Designing a minibinder against a PadR domain

A single tyrosine marked the binding site, sharing it with a phenylalanine and a cluster of arginines and lysines. The target was a PadR N-terminal domain-containing transcription regulator from Alphaproteobacteria, and the binder had 79 residues. All structures and binding changes here came from a model's predictions, not from measurement.

Target sequence: MLTELEGSVLSELHHRGRQTAFQVRRSFSNSPSIEWRGSAGAVYPAIKRLERDGLIAAEAKGDGRATRLLSVTTAGVEAMMQWACDPARAASVGIDPFRMRAGIWMQLEGARRAEVFTAVRQELLEGLERLAGFSRHGDAIERASVDLSLRLQRARLDWLDAAAAGED

Starting binder: SSNLTDREVARKLDVYASEIRRAYDDSELVLNNFFGVLDDPEFSAYRDRFLAFRREMEERGVSYDSYFDLIRDFIETLQ

This is the structural model for those sequences.
Amino acid sequence: MLTELEGSVLSELHHRGRQTAFQVRRSFSNSPSIEWRGSAGAVYPAIKRLERDGLIAAEAKGDGRATRLLSVTTAGVEAMMQWACDPARAASVGIDPFRMRAGIWMQLEGARRAEVFTAVRQELLEGLERLAGFSRHGDAIERASVDLSLRLQRARLDWLDAAAAGED
Amino acid sequence: SSNLTDREVARKLDVYASEIRRAYDDSELVLNNFFGVLDDPEFSAYRDRFLAFRREMEERGVSYDSYFDLIRDFIETLQ
Repeated sequence: MLTELEGSVLSELHHRGRQTAFQVRRSFSNSPSIEWRGSAGAVYPAIKRLERDGLIAAEAKGDGRATRLLSVTTAGVEAMMQWACDPARAASVGIDPFRMRAGIWMQLEGARRAEVFTAVRQELLEGLERLAGFSRHGDAIERASVDLSLRLQRARLDWLDAAAAGED
Repeated sequence: SSNLTDREVARKLDVYASEIRRAYDDSELVLNNFFGVLDDPEFSAYRDRFLAFRREMEERGVSYDSYFDLIRDFIETLQ
């Protein structure tokens, strides 16, 4: 059974094609998600496991160097599709930075809570601008992913504004 | 593109080389993955320096037990 990181690595390779392990790592370290950026250090072990299991293959770049280019195997595509299409995993309530923090925020003294909400709101607005710019030249897969991210961030913004207005 | 000092590059390369080494015991796989790092445009200015360092060590008769040790010594030259 693939981990979320392993599924994501297969998806990145499948989407972007042959690339080095470092290019895969760079995708994670450039993610708009702090959590996925934090996972960049686990990319090489994930690639090793996927290669061991026959889900990715490596070949020489062909430029007289020993550089390895990775690609997804037929078995890797099948595993990725099973992972992506598993409804129980796809619909799971995942780790969400707001969900994990919201109870704590509502316990803060009002002036402190207002300061936190203002700062978080500013980060959300700046992130929305970055995501909007990020998707302008993406392909259909990239646009679908970024559109979902924009919708989720707008929902967080709406929750934050409602919580601030209704203050308990 | 490359506003980083040699010391800043050394810190980044040390992180990436260490991640590769923790993942792979095979010395040749460590080297091959490290070339993937140096082929990136961010580090391309250091790729030729690494190759020159490797040639210099060979000319001087320096023997390494593993390519990770060669990589580590190269990174030390950037500090």

The binder's first helix lay against the target's Tyr44 and Arg25, while its second helix and the following loop reached Phe22 and the basic side chains nearby. Each variant was compared with the reference, the best design up to that point, initially the starting binder. Mutations always refer to the binder.

With leucine in place of Asn32 and isoleucine in place of Val62, computed binding fell sharply. Asn32 had rested against the target's Ala66 and Arg68, while Val62 had no lasting contact. The variant could not be placed reliably, leaving the cause unclear.

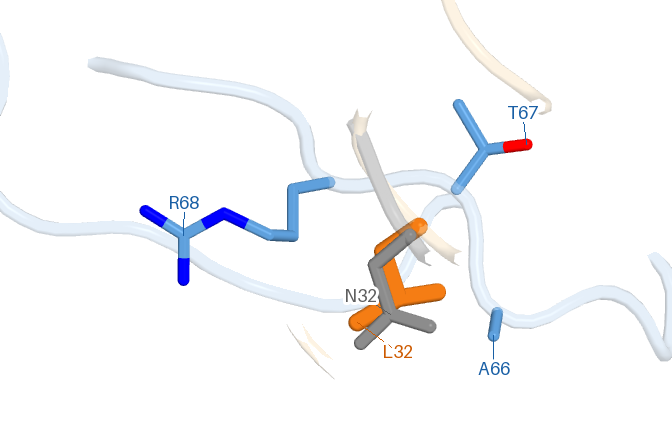
Leucine in place of Asn32, overlaid on the reference pose near target Ala66 and Arg68, with the old side chain gray, the new one orange and target residues blue. Each close-up shows one of several predicted models, with close polar atoms joined by dashes; the discussion ignores those that don't recur across predictions.

Glutamate in place of Val37, with serine in place of Asp39, made a far poorer predicted binder. Val37 had covered the target's Phe22, and Asp39 had formed salt bridges with its Lys61 and Arg65. No dependable pose emerged. Putting charge against an aromatic ring and removing it from between two cations could each have been costly.

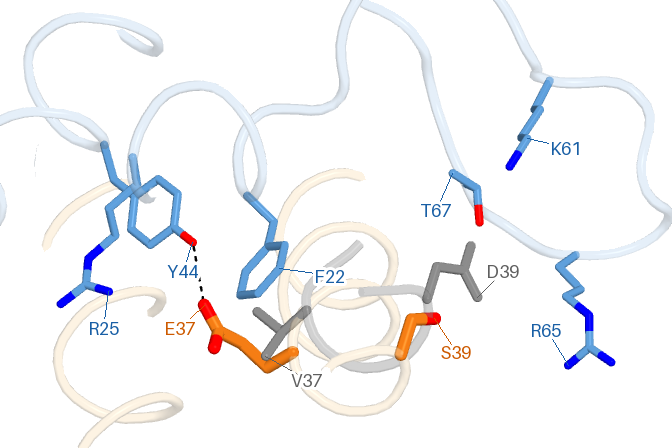
Glutamate in place of Val37 and serine in place of Asp39, with target Phe22, Lys61 and Arg65.

Alanine in place of Glu19 and leucine in place of Asn33 greatly weakened the modelled interaction. Glu19 had paired with the target's Arg25, and Asn33 had leaned on its Tyr44. Alanine cannot form a salt bridge, a plausible cause, though the binder's position became too uncertain to tell.

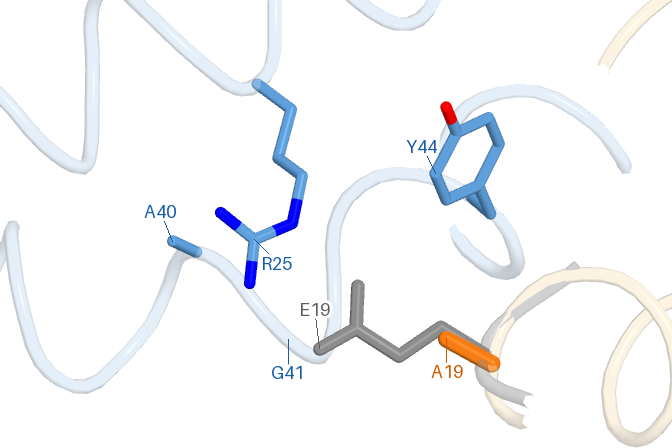
Alanine in place of Glu19, overlaid on the reference pose near target Arg25 and Gly41.

Phenylalanine in place of Tyr24 and methionine in place of Glu42 left computed binding about level. The new ring kept contact with the target's Lys48 and reached Tyr44, while methionine gave up a salt bridge to its Arg26. The changes may have offset each other, and neither was kept.

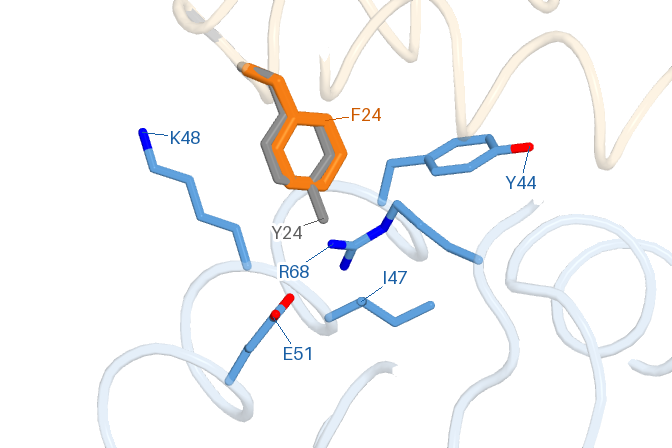
Phenylalanine in place of Tyr24, beside target Tyr44 and Lys48.

Glutamine in place of Ile20, with glutamate in place of Leu29, was predicted to destabilize the complex severely. The original side chains had pressed against the target's Tyr44 and Arg68, respectively. The pose became uncertain, perhaps because polar groups replaced two hydrophobic contacts at once.

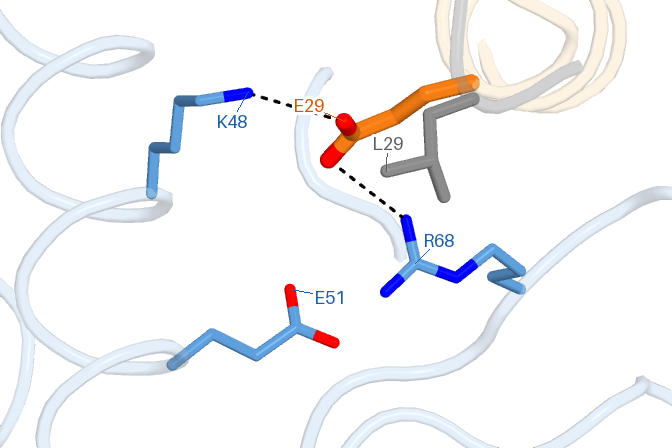
Glutamate in place of Leu29, near target Lys48 and Arg68.

Glycine in place of Ala23 and arginine in place of Glu42 gave a much weaker modelled interaction, with no reliable pose. Ala23 had nestled against the target's Tyr44 and Pro45, its backbone hydrogen-bonded to Lys48. Glycine removes that methyl group and tends to loosen helices, while the new arginine might have repelled the target's Arg26.

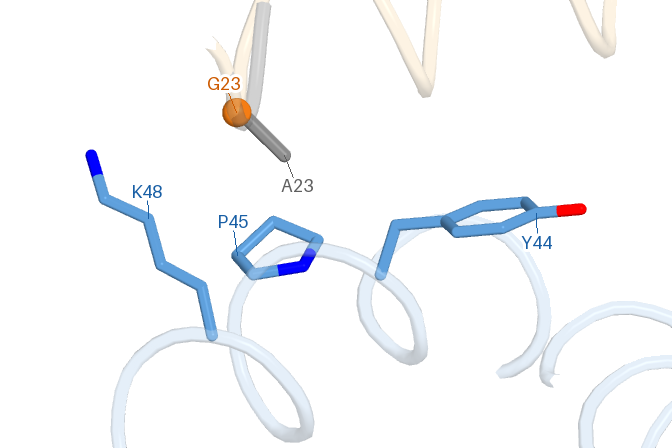
Glycine in place of Ala23, overlaid on the reference pose near target Tyr44, Pro45 and Lys48.

With alanine in place of Arg22 and tyrosine in place of Arg47, computed binding went up. Binder position 22 made no persistent contact either way. Arg47, on the third helix, had sat close to the target's Arg65, and tyrosine kept that packing without the like charge, a probable source of the gain. The binder's Phe35 also met the target's Ala66. This variant became the reference.

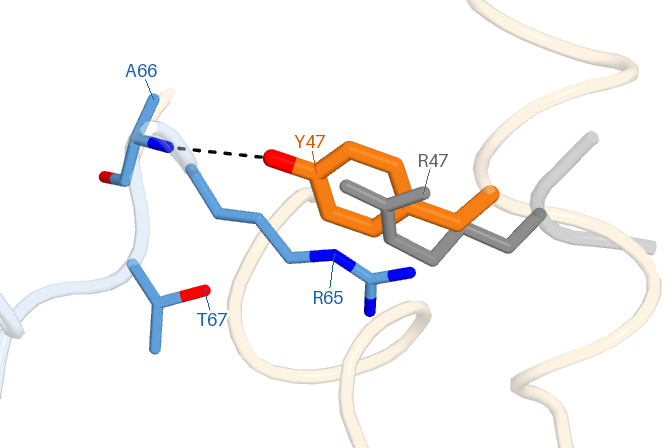
Tyrosine in place of Arg47, beside target Arg65 and Ala66.

Glycine in place of Leu29 and arginine in place of Tyr47 produced a much poorer predicted binder. Glycine lost the contact with the target's Arg68, and arginine again brought positive charge near its Arg65. A new backbone hydrogen bond between binder Phe35 and target Thr67 evidently did not compensate.

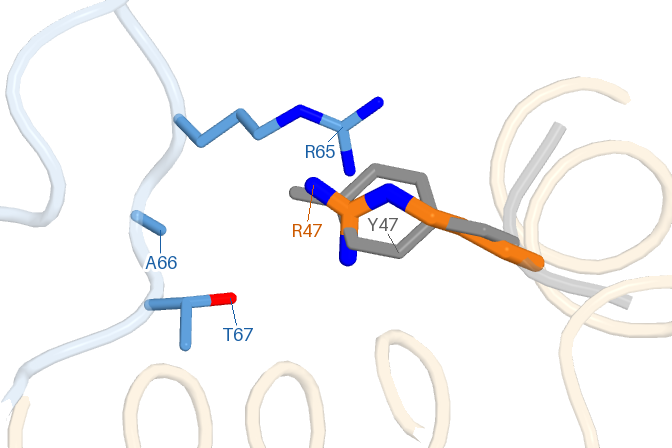
Arginine in place of Tyr47, near target Arg65.

Glutamine in place of Leu29, with leucine in place of Phe43, lowered computed binding. Glutamine left the target's Arg68 and only grazed its Glu51. The smaller leucine failed to hold the contact Phe43 had made with target Phe22, suggesting that an aromatic ring suited that loop position.

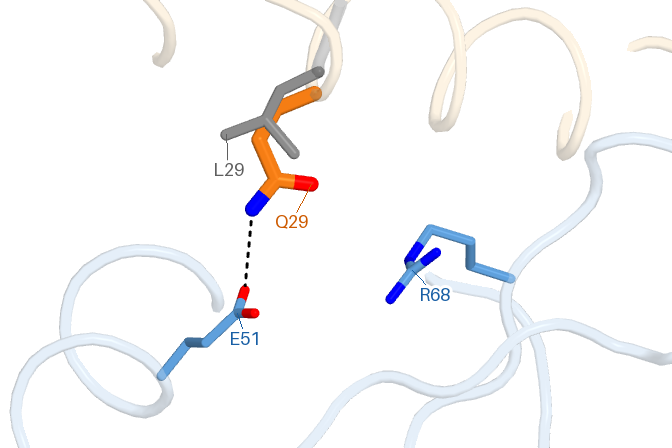
Glutamine in place of Leu29, with target Glu51 and Arg68.

When leucine was put in place of Phe35 and arginine in place of Tyr47, the modelled interaction weakened. Leucine merely brushed the target's Ala66, where phenylalanine had packed, and arginine again faced the like charge of its Arg65. Either could have contributed.

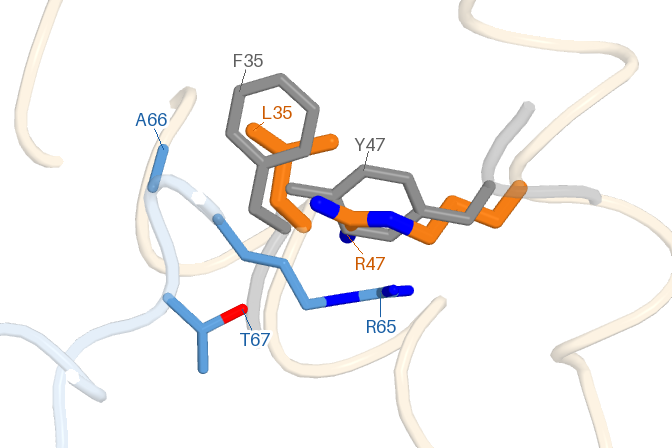
Leucine in place of Phe35 and arginine in place of Tyr47, with target Arg65, Ala66 and Thr67.

Isoleucine in place of Tyr16 and lysine in place of Arg60 were predicted to stabilize the complex. Tyr16, on the first helix, had touched the target's Phe22 and Arg25, whereas isoleucine touched Phe22 and Tyr44. A branched hydrocarbon may have fitted better between the two rings. Binder position 60 stayed clear of the target, and both mutations entered the reference.

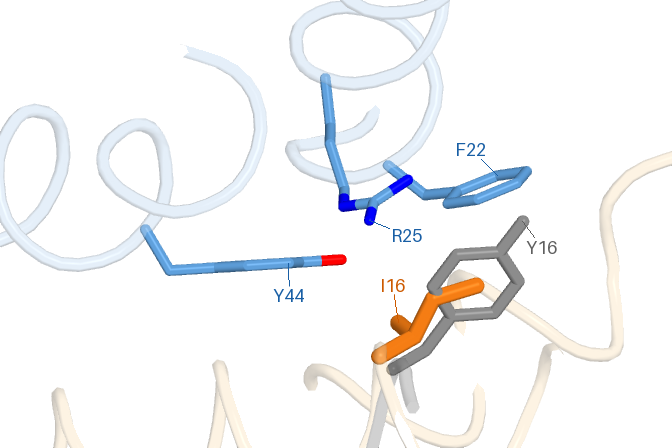
Isoleucine in place of Tyr16, among target Phe22, Arg25 and Tyr44.

Leucine in place of Asn32, now with glycine in place of Ala45, gave a better predicted binder and a new reference. Leucine lay against the target's Arg68 as asparagine had, and the loop glycine made no steady contact. Elsewhere, binder Tyr47 gained a hydrogen bond to the backbone of target Ala66, and binder Asp48 a salt bridge to Arg65. The loop may have let the third helix settle closer. The same leucine had fared badly earlier, so its partner mutation or the surrounding sequence apparently mattered.

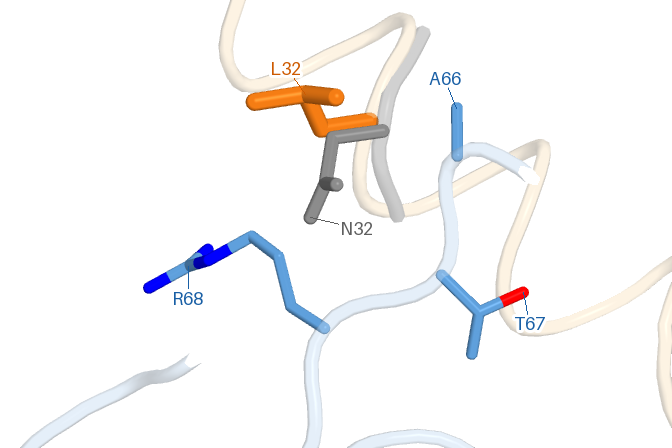
Leucine in place of Asn32, beside target Ala66 and Arg68.

Histidine in place of Asp39 and glutamine in place of Glu42 sent computed binding steeply down, leaving no trustworthy pose. The two acids had formed salt bridges to the target's Lys61, Arg65 and Arg26, and Asp39 had also hydrogen-bonded to its Thr67. Losing both negative charges probably undermined the fit to this basic surface.

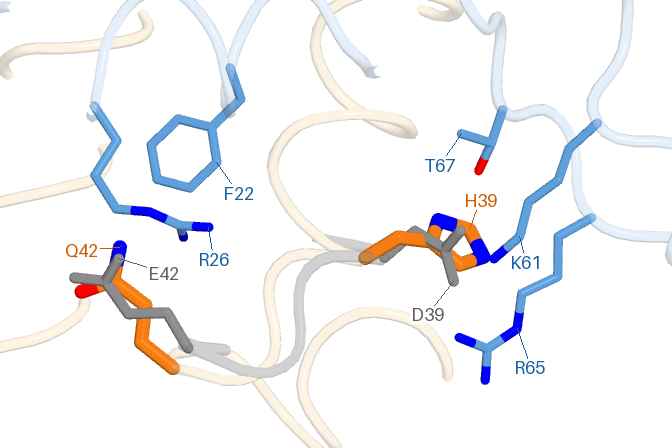
Histidine in place of Asp39 and glutamine in place of Glu42, overlaid on the reference pose near target Arg26, Lys61 and Arg65.

With glutamate in place of Asp39 and lysine in place of Tyr47, the modelled interaction became far weaker. Glutamate kept the charge but lost both salt bridges and scarcely reached the target's Thr67, so side-chain length may have mattered too. Lysine retained none of the tyrosine's contacts, and the salt bridges from binder Glu42 and Asp48 also disappeared.

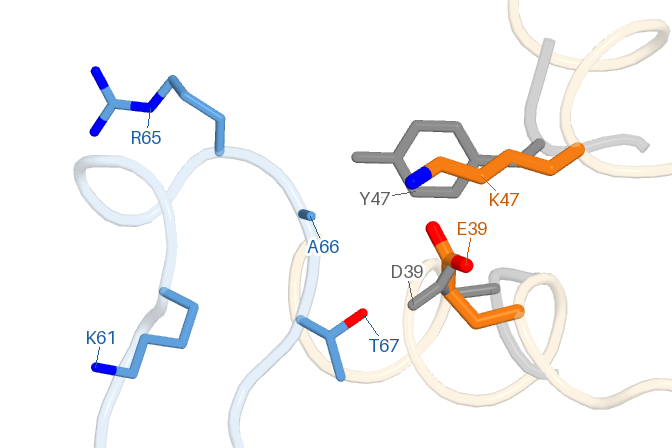
Glutamate in place of Asp39 and lysine in place of Tyr47, with target Lys61, Arg65 and Thr67.

Serine in place of Gly36 and arginine in place of Tyr47 were predicted to destabilize the complex greatly. Serine added contact with the target's Thr20 and a hydrogen bond to the backbone of its Arg68. However, arginine lost the hydrogen bond to target Ala66, binder Asp48 lost its salt bridge, and binder Ile16 left Tyr44. The new contacts seemingly could not offset these losses.

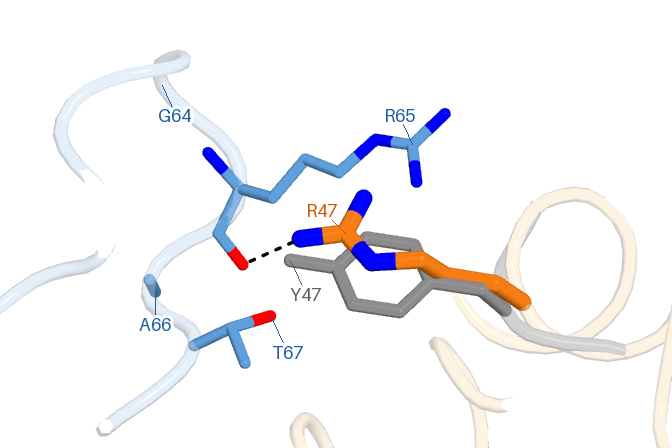
Arginine in place of Tyr47, with target Arg65 and Ala66.

Aspartate in place of Leu29 and arginine in place of Glu76 left the modelled interaction essentially unchanged, and the reference stood. Leu29 had by then only skimmed the target's Arg68, and neither new residue held a contact, although binder Leu32 slipped off Arg68. Leucine at position 29 thus appeared dispensable in this background.

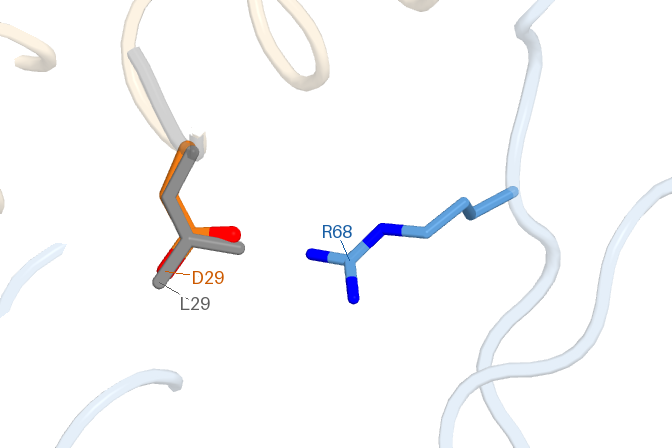
Aspartate in place of Leu29, near target Arg68.

The best design was the reference carrying Ile16, Ala22, Leu32, Gly45, Tyr47 and Lys60. It was a far better predicted binder than the start, with a confidently modelled interface.

Final binder: SSNLTDREVARKLDVIASEIRAAYDDSELVLLNFFGVLDDPEFSGYYDRFLAFRREMEEKGVSYDSYFDLIRDFIETLQ

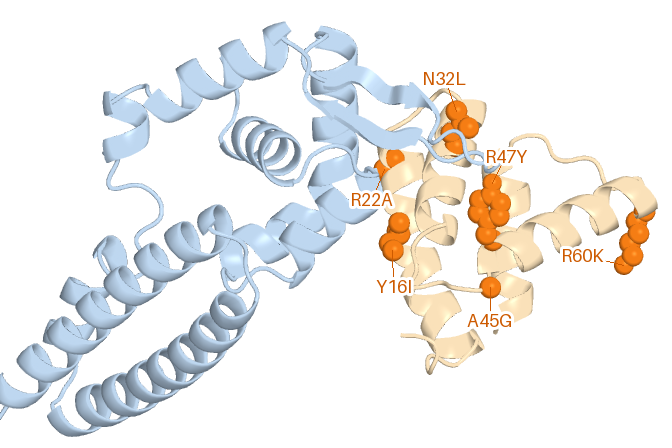
The final complex, with the target pale blue, the binder pale orange and the side chains that differ from the start as orange spheres.

Because mutations came in pairs, individual preferences remained inferences. Against the target's Tyr44 and Phe22, the predictions favored close, largely hydrophobic packing from binder Ile16, Ile20, Ala23, Val37 and Phe43, with Phe35 and Leu32 covering target Ala66 and Arg68. Around this, they favored acids: binder Glu19 for target Arg25, the short Asp39 for Lys61 and Arg65, Asp48 for Arg65, and Asp40 and, less critically, Glu42 for Arg26. At binder position 47 they favored tyrosine, which packed against target Arg65 and hydrogen-bonded to the neighboring backbone. The changes they disfavored were a positive charge at that position, replacement of Asp39, and polar side chains at binder positions 20 and 37, against the target's two aromatic rings.